# Interface edits in a minibinder against ribosome-binding factor A

The target was ribosome-binding factor A from Atribacterota.

Target sequence: MKEQRVERVAELIKREVSIILLSRVRDPRLKRFTITRVKVSQDLRQAKVFIYFPEGDKEEKYQALQKATGFIKSELALRLRIKFMPEIVFVIDDTMEKAFQVVELLNQMERKEDGSEKGDN

Starting binder sequence: SIKMARKKLKKKIDKFIKKVGGYLDLLAEPGAEPAHKGFHKKLFKRITKAAKKLVKQAKKLGLDEDVQRLNDLLDRLDEVYKAVLEPQ

In silico complex, binder last:
């Protein structure tokens, strides 16, 4: 019961924060993003919103998110009509950045292996 | 020289294990539901292929400890794939 409520709140937050960022937040630094997941605490007091930005300075994006958090929370309260609004905490999701670093490494290795593999034998 | 080749390969393996390990750490985070699973599945295939080639090279140069480290990574790749990327 608690787990299902937590998951439902997380899904609602994920959807509505995406809409708010796309339609109501005017900061150009926050225009291209993906919300990758939302984790809501068991007591429903905190929601961590994991967000990925494909380009730009991560620290600048994080600072812009911090400035917008109050506005986003206010917009959520109007849209969700829930009596208890969790604290919204944004977290930069590095998973895709790490994935791209691995892609870069593999690209480098594949170029050298094409030459080295033929030369080794 | 063989000593130079072993040193270069060991450095390459260290970098590979570190980068892939860091990626796997984030992807395997408890409660993770990563977006872009198709992308990750394709990347896992590339990583597996590269790891197996490094195993062959490490065996050729007698780097037995590094072979074990790479096999451990391959086992981890399989575990993470099944836990996070395969549908239930």

All structures and binding outcomes below are predictions drawn from computed models, and none was measured.

## F16L and Y23L

For predicted binding to the target, the binder edits F16L and Y23L were together neutral. Leu16 kept the contact with target Leu105 but lost Met109, while Leu23 lay against target Lys98, Ala99 and Val102, as the tyrosine had. Binder Val20 also reached target Val102. Leucine apparently covered this largely nonpolar helix face about as well as the aromatic rings did. The starting design remained the incumbent.

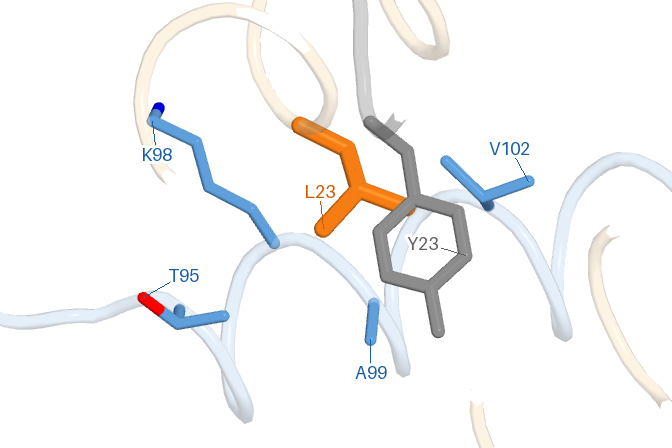
Y23L is shown beside target Thr95, Lys98, Ala99 and Val102, with the old side chain in gray, the new one in orange and target residues in blue. Each close-up shows one of several predicted models, with close polar atoms joined by dashes; the text counts only contacts that most of the models share.

## P30A and E33Q

With P30A and E33Q, interaction with the target was predicted to be favoured. Binder Pro30, at the end of helix 1, had only grazed target Lys39, whereas Ala30 rested on Phe50 in a target strand. In the following binder loop, Gln33 settled against target Thr36, which Glu33 had only brushed. Binder Glu29 gained a backbone hydrogen bond to target Arg37 and a salt bridge with Lys48, and binder Val20 met target Val102.

Removing the rigid proline may have let this segment fit the strands more closely, although neither edit was tested alone. This design became the incumbent.

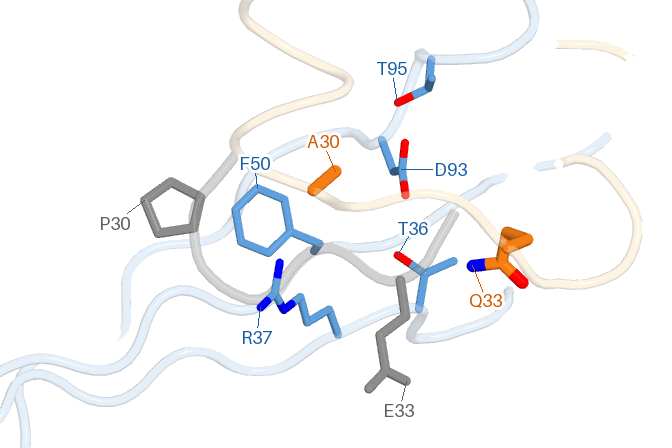
P30A and E33Q are shown near target Thr36, Arg37 and Phe50, with the old binder superimposed on the new pose.

## K19W and Y23I

When it came to K19W and Y23I, predicted binding got worse. In binder helix 1, Trp19 retained target Leu105 and added Gln101. Ile23 kept target Lys98 and Ala99 but exchanged Val102 for Thr95. The β-branched isoleucine may have been less able to reach Val102 than tyrosine or leucine, though the tryptophan could also have been responsible. Neither edit was kept.

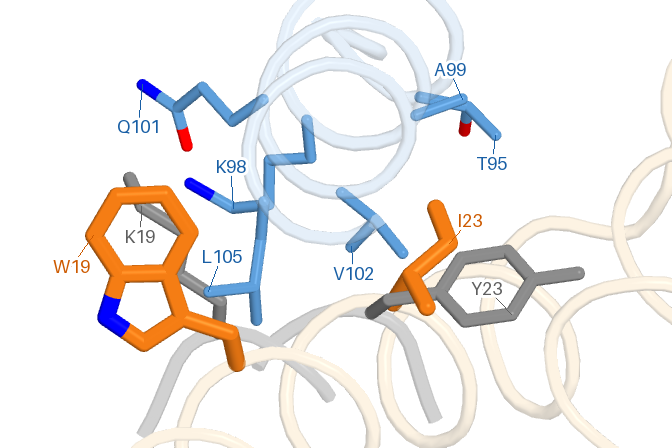
Y23I and K19W are shown with target Thr95, Lys98, Ala99, Gln101, Val102 and Leu105.

## R46N and A50I

After R46N and A50I, the modelled interaction was about as strong as before. Arg46, in binder helix 2, had lain against target Leu106, hydrogen-bonded to Asn107 and formed a salt bridge with Glu110. The shorter Asn46 merely grazed Leu106. Ile50, however, packed against target Leu106, Met109 and Glu110, where alanine had made little contact.

Nearby, binder Phe16 shifted from target Leu105 to Leu106, and binder Leu43 replaced Val20 on target Val102. Added nonpolar packing plausibly offset the lost polar bonds. The incumbent was retained.

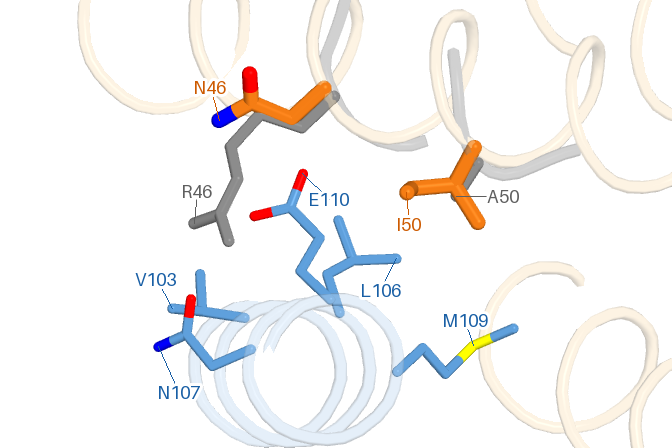
R46N and A50I are shown with target Leu106, Asn107, Met109 and Glu110.

## A30M and H40T

The variant with A30M and H40T, set against the incumbent, was predicted to be a far weaker binder. Met30 touched target Phe50 and Asp93 and made a backbone hydrogen bond to Arg37, but binder Glu29 lost its own bond to that arginine. Binder Leu27 and Val20 also came away from target Thr95 and Val102, respectively. In helix 2, Thr40 lacked even the histidine's light contact with target Thr95 and Met96.

The long methionine may have displaced its neighbours, but its effect could not be separated from that of H40T. Both edits were discarded.

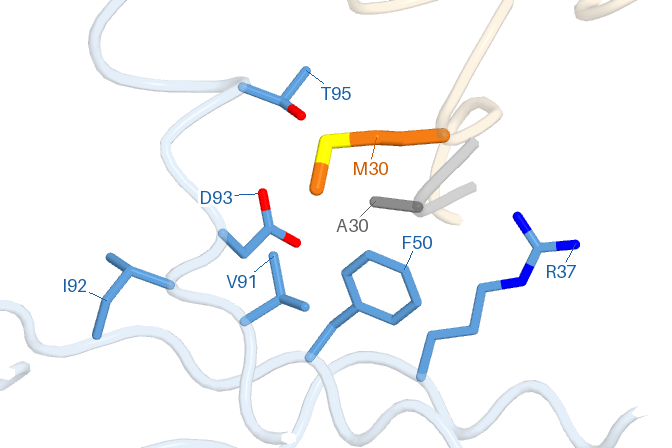
A30M is shown among target Arg37, Phe50, Asp93 and Thr95.

## K12W

As far as predicted binding went, K12W was neutral. Lys12, in binder helix 1, had contacted target Met109, and Trp12 spread over Leu105, Gln108 and Lys112 as well. The wider footprint brought no evident benefit, which the contacts alone did not explain. The incumbent kept Lys12.

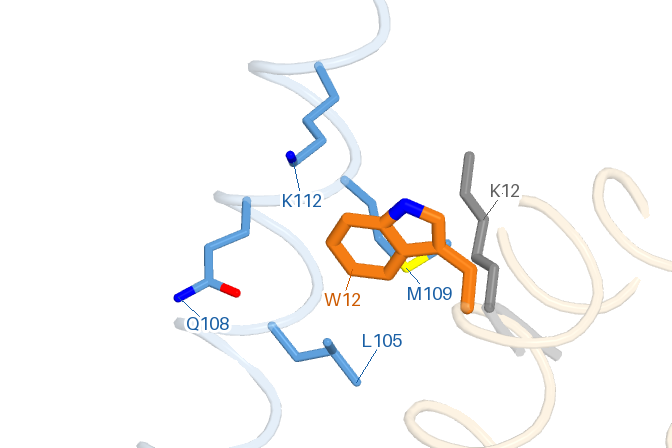
K12W is shown against target Leu105, Gln108, Met109 and Lys112.

## K12R and R46K

For binding to the target, K12R with R46K was predicted to be detrimental. Arg12 lost hold of target Met109. Lys46 only skimmed target Leu106 and bonded to neither Asn107 nor Glu110. Binder Phe16 gained target Leu106, while binder Val20 lost target Val102.

Both edits preserved charge, suggesting that reach and hydrogen-bond geometry mattered here. Unlike in the Asn46 design, there was no larger residue at position 50 that might have compensated for losing the arginine. The incumbent was unchanged.

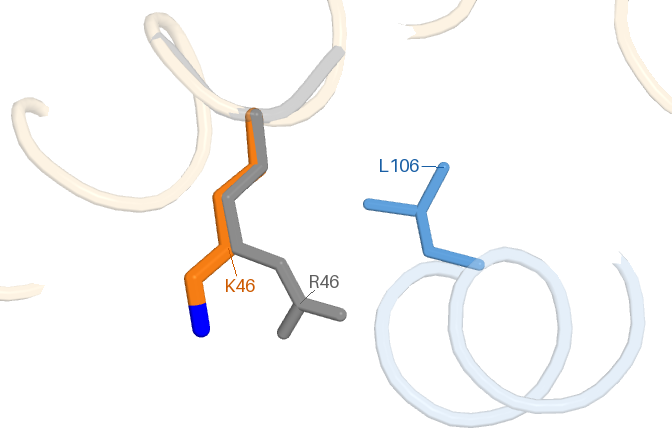
R46K is shown near target Leu106, with the old binder superimposed on the new pose.

## A30Y

Under the A30Y edit, interaction with the target was predicted to be disfavoured. Tyr30 kept target Phe50 and extended to Val91 and Asp93, and binder Tyr23 picked up target Thr95. However, binder Glu29 lost its salt bridge with target Lys48, and binder Val20 left target Val102. This single edit suggested that bulk at position 30 cost more in neighbouring interactions than it returned in packing. Ala30 was retained.

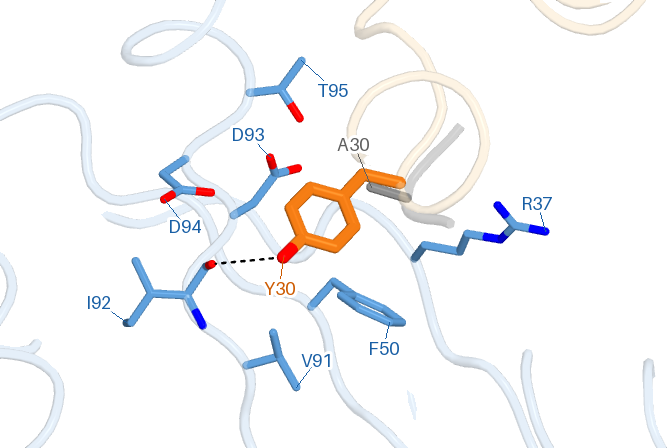
A30Y is shown with target Arg37, Phe50, Val91 and Asp93.

## A30G and Q33I

When it came to A30G and Q33I, modelled binding got worse. Gly30 made only glancing contact with target Arg37 and Phe50, and Ile33 left target Thr36 and scarcely reached Arg37. The backbone hydrogen bond from binder Glu29 to target Arg37 also disappeared. Glycine lacks alanine's methyl group and tends to loosen helices, so it may have been too small or flexible, although the nonpolar loop edit could have contributed. Neither edit was carried forward.

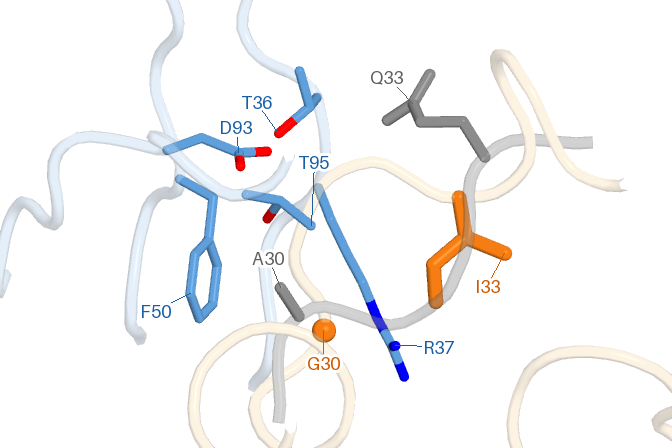
A30G and Q33I are shown beside target Thr36, Arg37 and Phe50.

## A50Q and L54A

With A50Q and L54A, the predicted strength of the interaction was essentially undisturbed. Gln50 packed against target Leu106 and Met109 and hydrogen-bonded to Glu113. One turn along binder helix 2, Ala54 gave up the leucine's contact with target Met109. As in the Ile50 design, a gain at position 50 may have balanced a nearby loss. The incumbent stood.

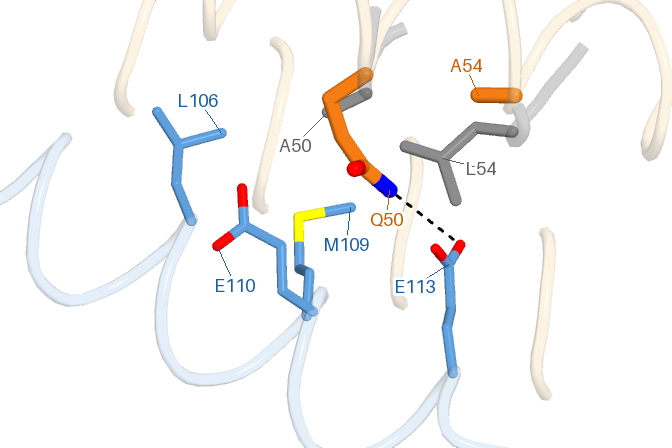
A50Q and L54A are shown with target Leu106, Met109, Glu110 and Glu113.

## L26A and D66N

The variant with L26A and D66N, set against the incumbent, was predicted to be a roughly equivalent binder. Leu26, in binder helix 1, had lain against target Asp94, Thr95 and Lys98. Ala26 kept only Thr95 but added a backbone hydrogen bond to it, and binder Tyr23 reached the same threonine. This polar patch apparently had little need of a large hydrophobic side chain. Position 66, in binder helix 3, made no stable target contact with either residue. The pair was not adopted.

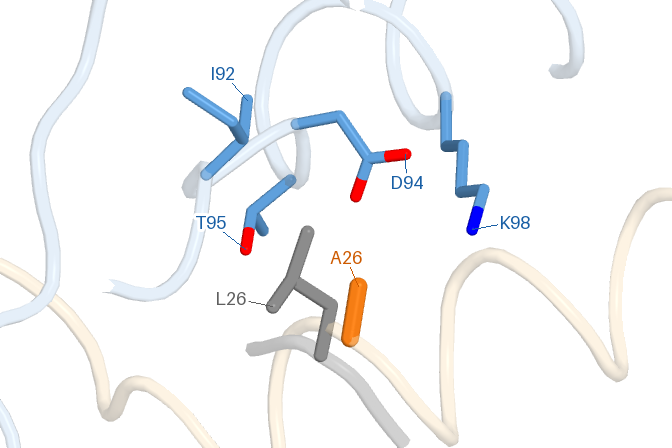
L26A is shown near target Ile92, Asp94, Thr95 and Lys98.

## E29R and I47V

As far as binding the target went, E29R with I47V was predicted to be detrimental. Arg29 lost the glutamate's salt bridge with target Lys48 and backbone hydrogen bond to Arg37, and only brushed Lys39, Phe50 and Val91. Binder Gln33 also left target Thr36. In helix 2, the shorter Val47 scarcely reached target Val102 and Leu106, although binder Leu43 gained contact with Val102.

A positive charge probably suited these basic strands poorly, and thinner packing at position 47 may have added to the cost. Both edits were dropped.

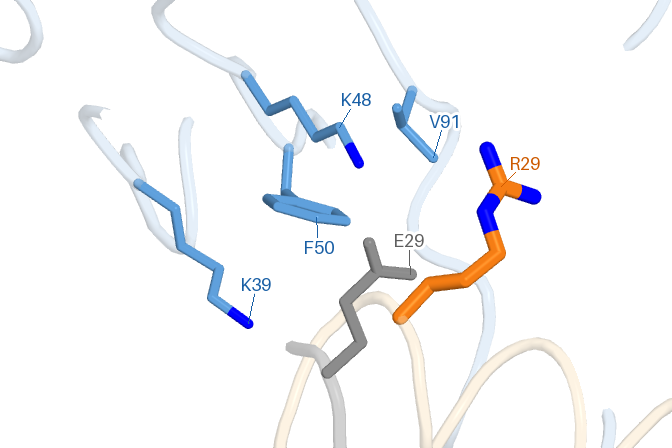
E29R is shown with target Lys39, Lys48, Phe50 and Val91.

## K15N

For predicted binding to the target, K15N was neutral. Lys15, in binder helix 1, had rested on target Leu105, which the shorter asparagine only grazed. That contact therefore seemed to contribute little. The incumbent kept Lys15.

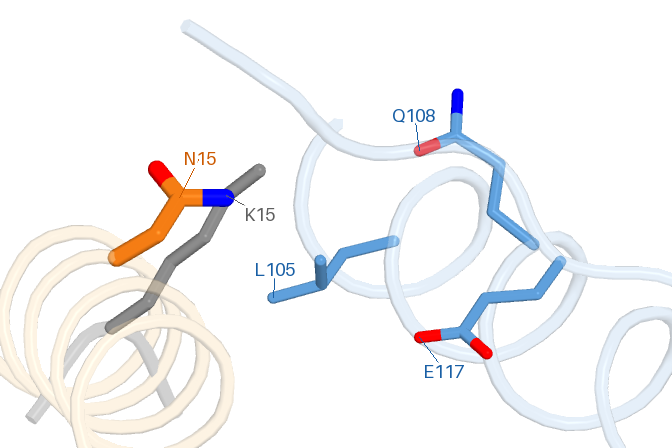
K15N is shown with target Leu105, Gln108 and Glu117.

## L26A and H36F

With L26A and H36F, interaction with the target was predicted to be favoured. Ala26 again packed against target Thr95 and made a backbone hydrogen bond to it, and binder Tyr23 again joined it there. In helix 2, Phe36 contacted target Met96, as the histidine had. Binder Ala28 gained a backbone hydrogen bond to target Arg37, and binder Glu29 a salt bridge with target Lys39.

Because L26A had been neutral alongside D66N, the gain probably depended on H36F, alone or in concert with Ala26. A nonpolar ring is a plausible improvement on histidine beside a methionine. This design became the incumbent.

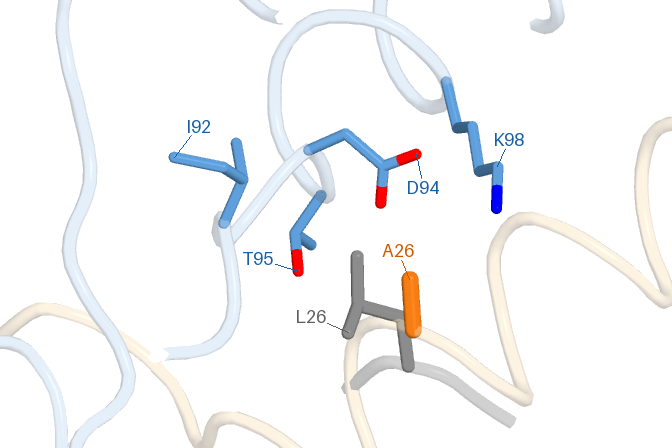
L26A is shown beside target Ile92, Asp94, Thr95 and Lys98.

## I2V and A30N

When it came to I2V and A30N, predicted binding got much worse. Binder position 2 had no stable target contact before or after, making position 30 the likelier cause. Asn30 kept the alanine's contacts with target Phe50 and Asp93, and added hydrogen bonds to Asp93 and Thr95 and a backbone bond to Arg37. Meanwhile, binder Ala28 lost its bond to target Arg37, and binder Tyr23 and Glu29 came away from target Thr95 and Phe50, respectively.

The new bonds may not have repaid the cost of burying an amide and disturbing its neighbours. The incumbent was retained.

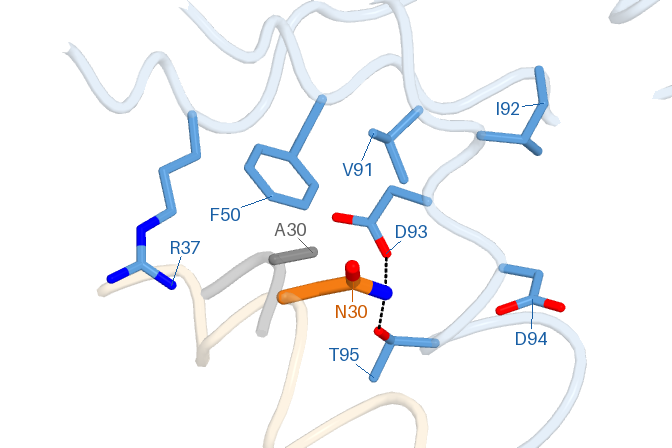
A30N is shown among target Arg37, Phe50, Asp93 and Thr95.

## V84E

Due to V84E, the modelled interaction was reinforced. Val84, in binder helix 3, had made no stable target contact, whereas Glu84 formed a salt bridge with target Arg37. Binder Glu29 moved its backbone hydrogen bond from target Arg37 to Lys39, binder Ala30 gained one to target Thr36, and binder Phe36 reached target Tyr52. The added carboxylate appeared to complement the basic strands and help seat the neighbouring segment. The edit was kept.

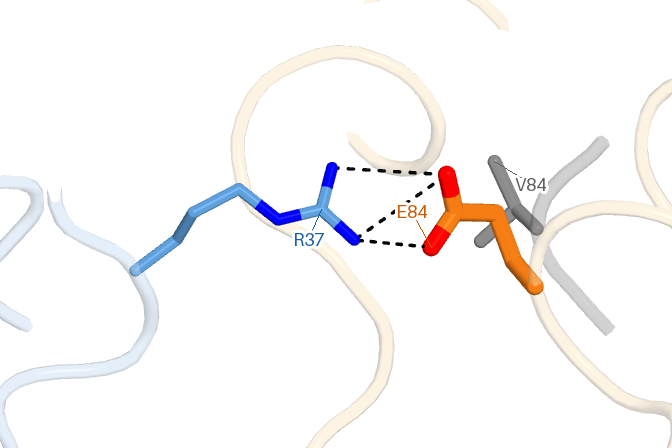
V84E is shown with target Arg37.

## The final design and what the predictions favoured

The best design carried L26A, P30A, E33Q, H36F and V84E. It was predicted to bind far better than the starting design, and its interface was modelled with confidence.

Final binder sequence: SIKMARKKLKKKIDKFIKKVGGYLDALAEAGAQPAFKGFHKKLFKRITKAAKKLVKQAKKLGLDEDVQRLNDLLDRLDEVYKAELEPQ

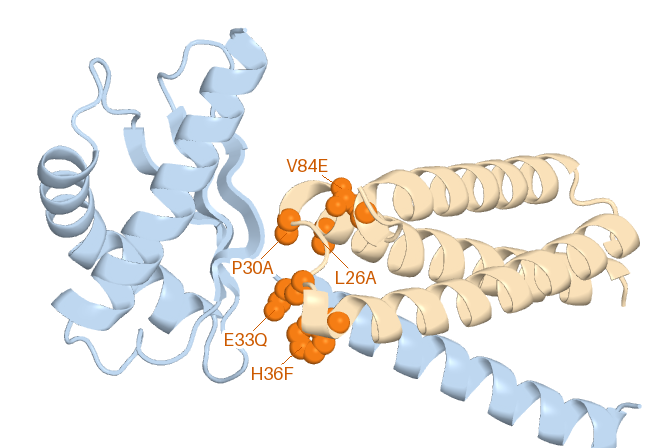
The whole final complex is shown with the target in pale blue, the binder in pale orange and side chains that differ from the start as orange spheres.

Along the target helix, the predictions favoured a broad hydrophobic face. Binder Phe16, Val20, Tyr23, Leu27, Phe36, Phe39, Leu43, Ile47 and Leu54 covered the stretch from target Thr95 to Met109, while binder Arg46 and Lys53 paired with target Glu110 and Glu113. Extra bulk at binder position 12 and a shorter side chain at 15 made little difference, and alanine sufficed at 26.

At the target strands, the predictions favoured acidic side chains at binder positions 29 and 84, facing target Lys39 and Arg37, together with alanine at 30 against target Phe50 and glutamine at 33 against target Thr36. They argued against replacing Ala30, since every design with a larger, more polar or smaller residue there fared worse, even when that residue gained contacts. On the evidence of paired edits only, they also disfavoured a positive charge at 29 with a shorter side chain at 47, tryptophan at 19 with isoleucine at 23, and loss of Arg46 without added packing at position 50.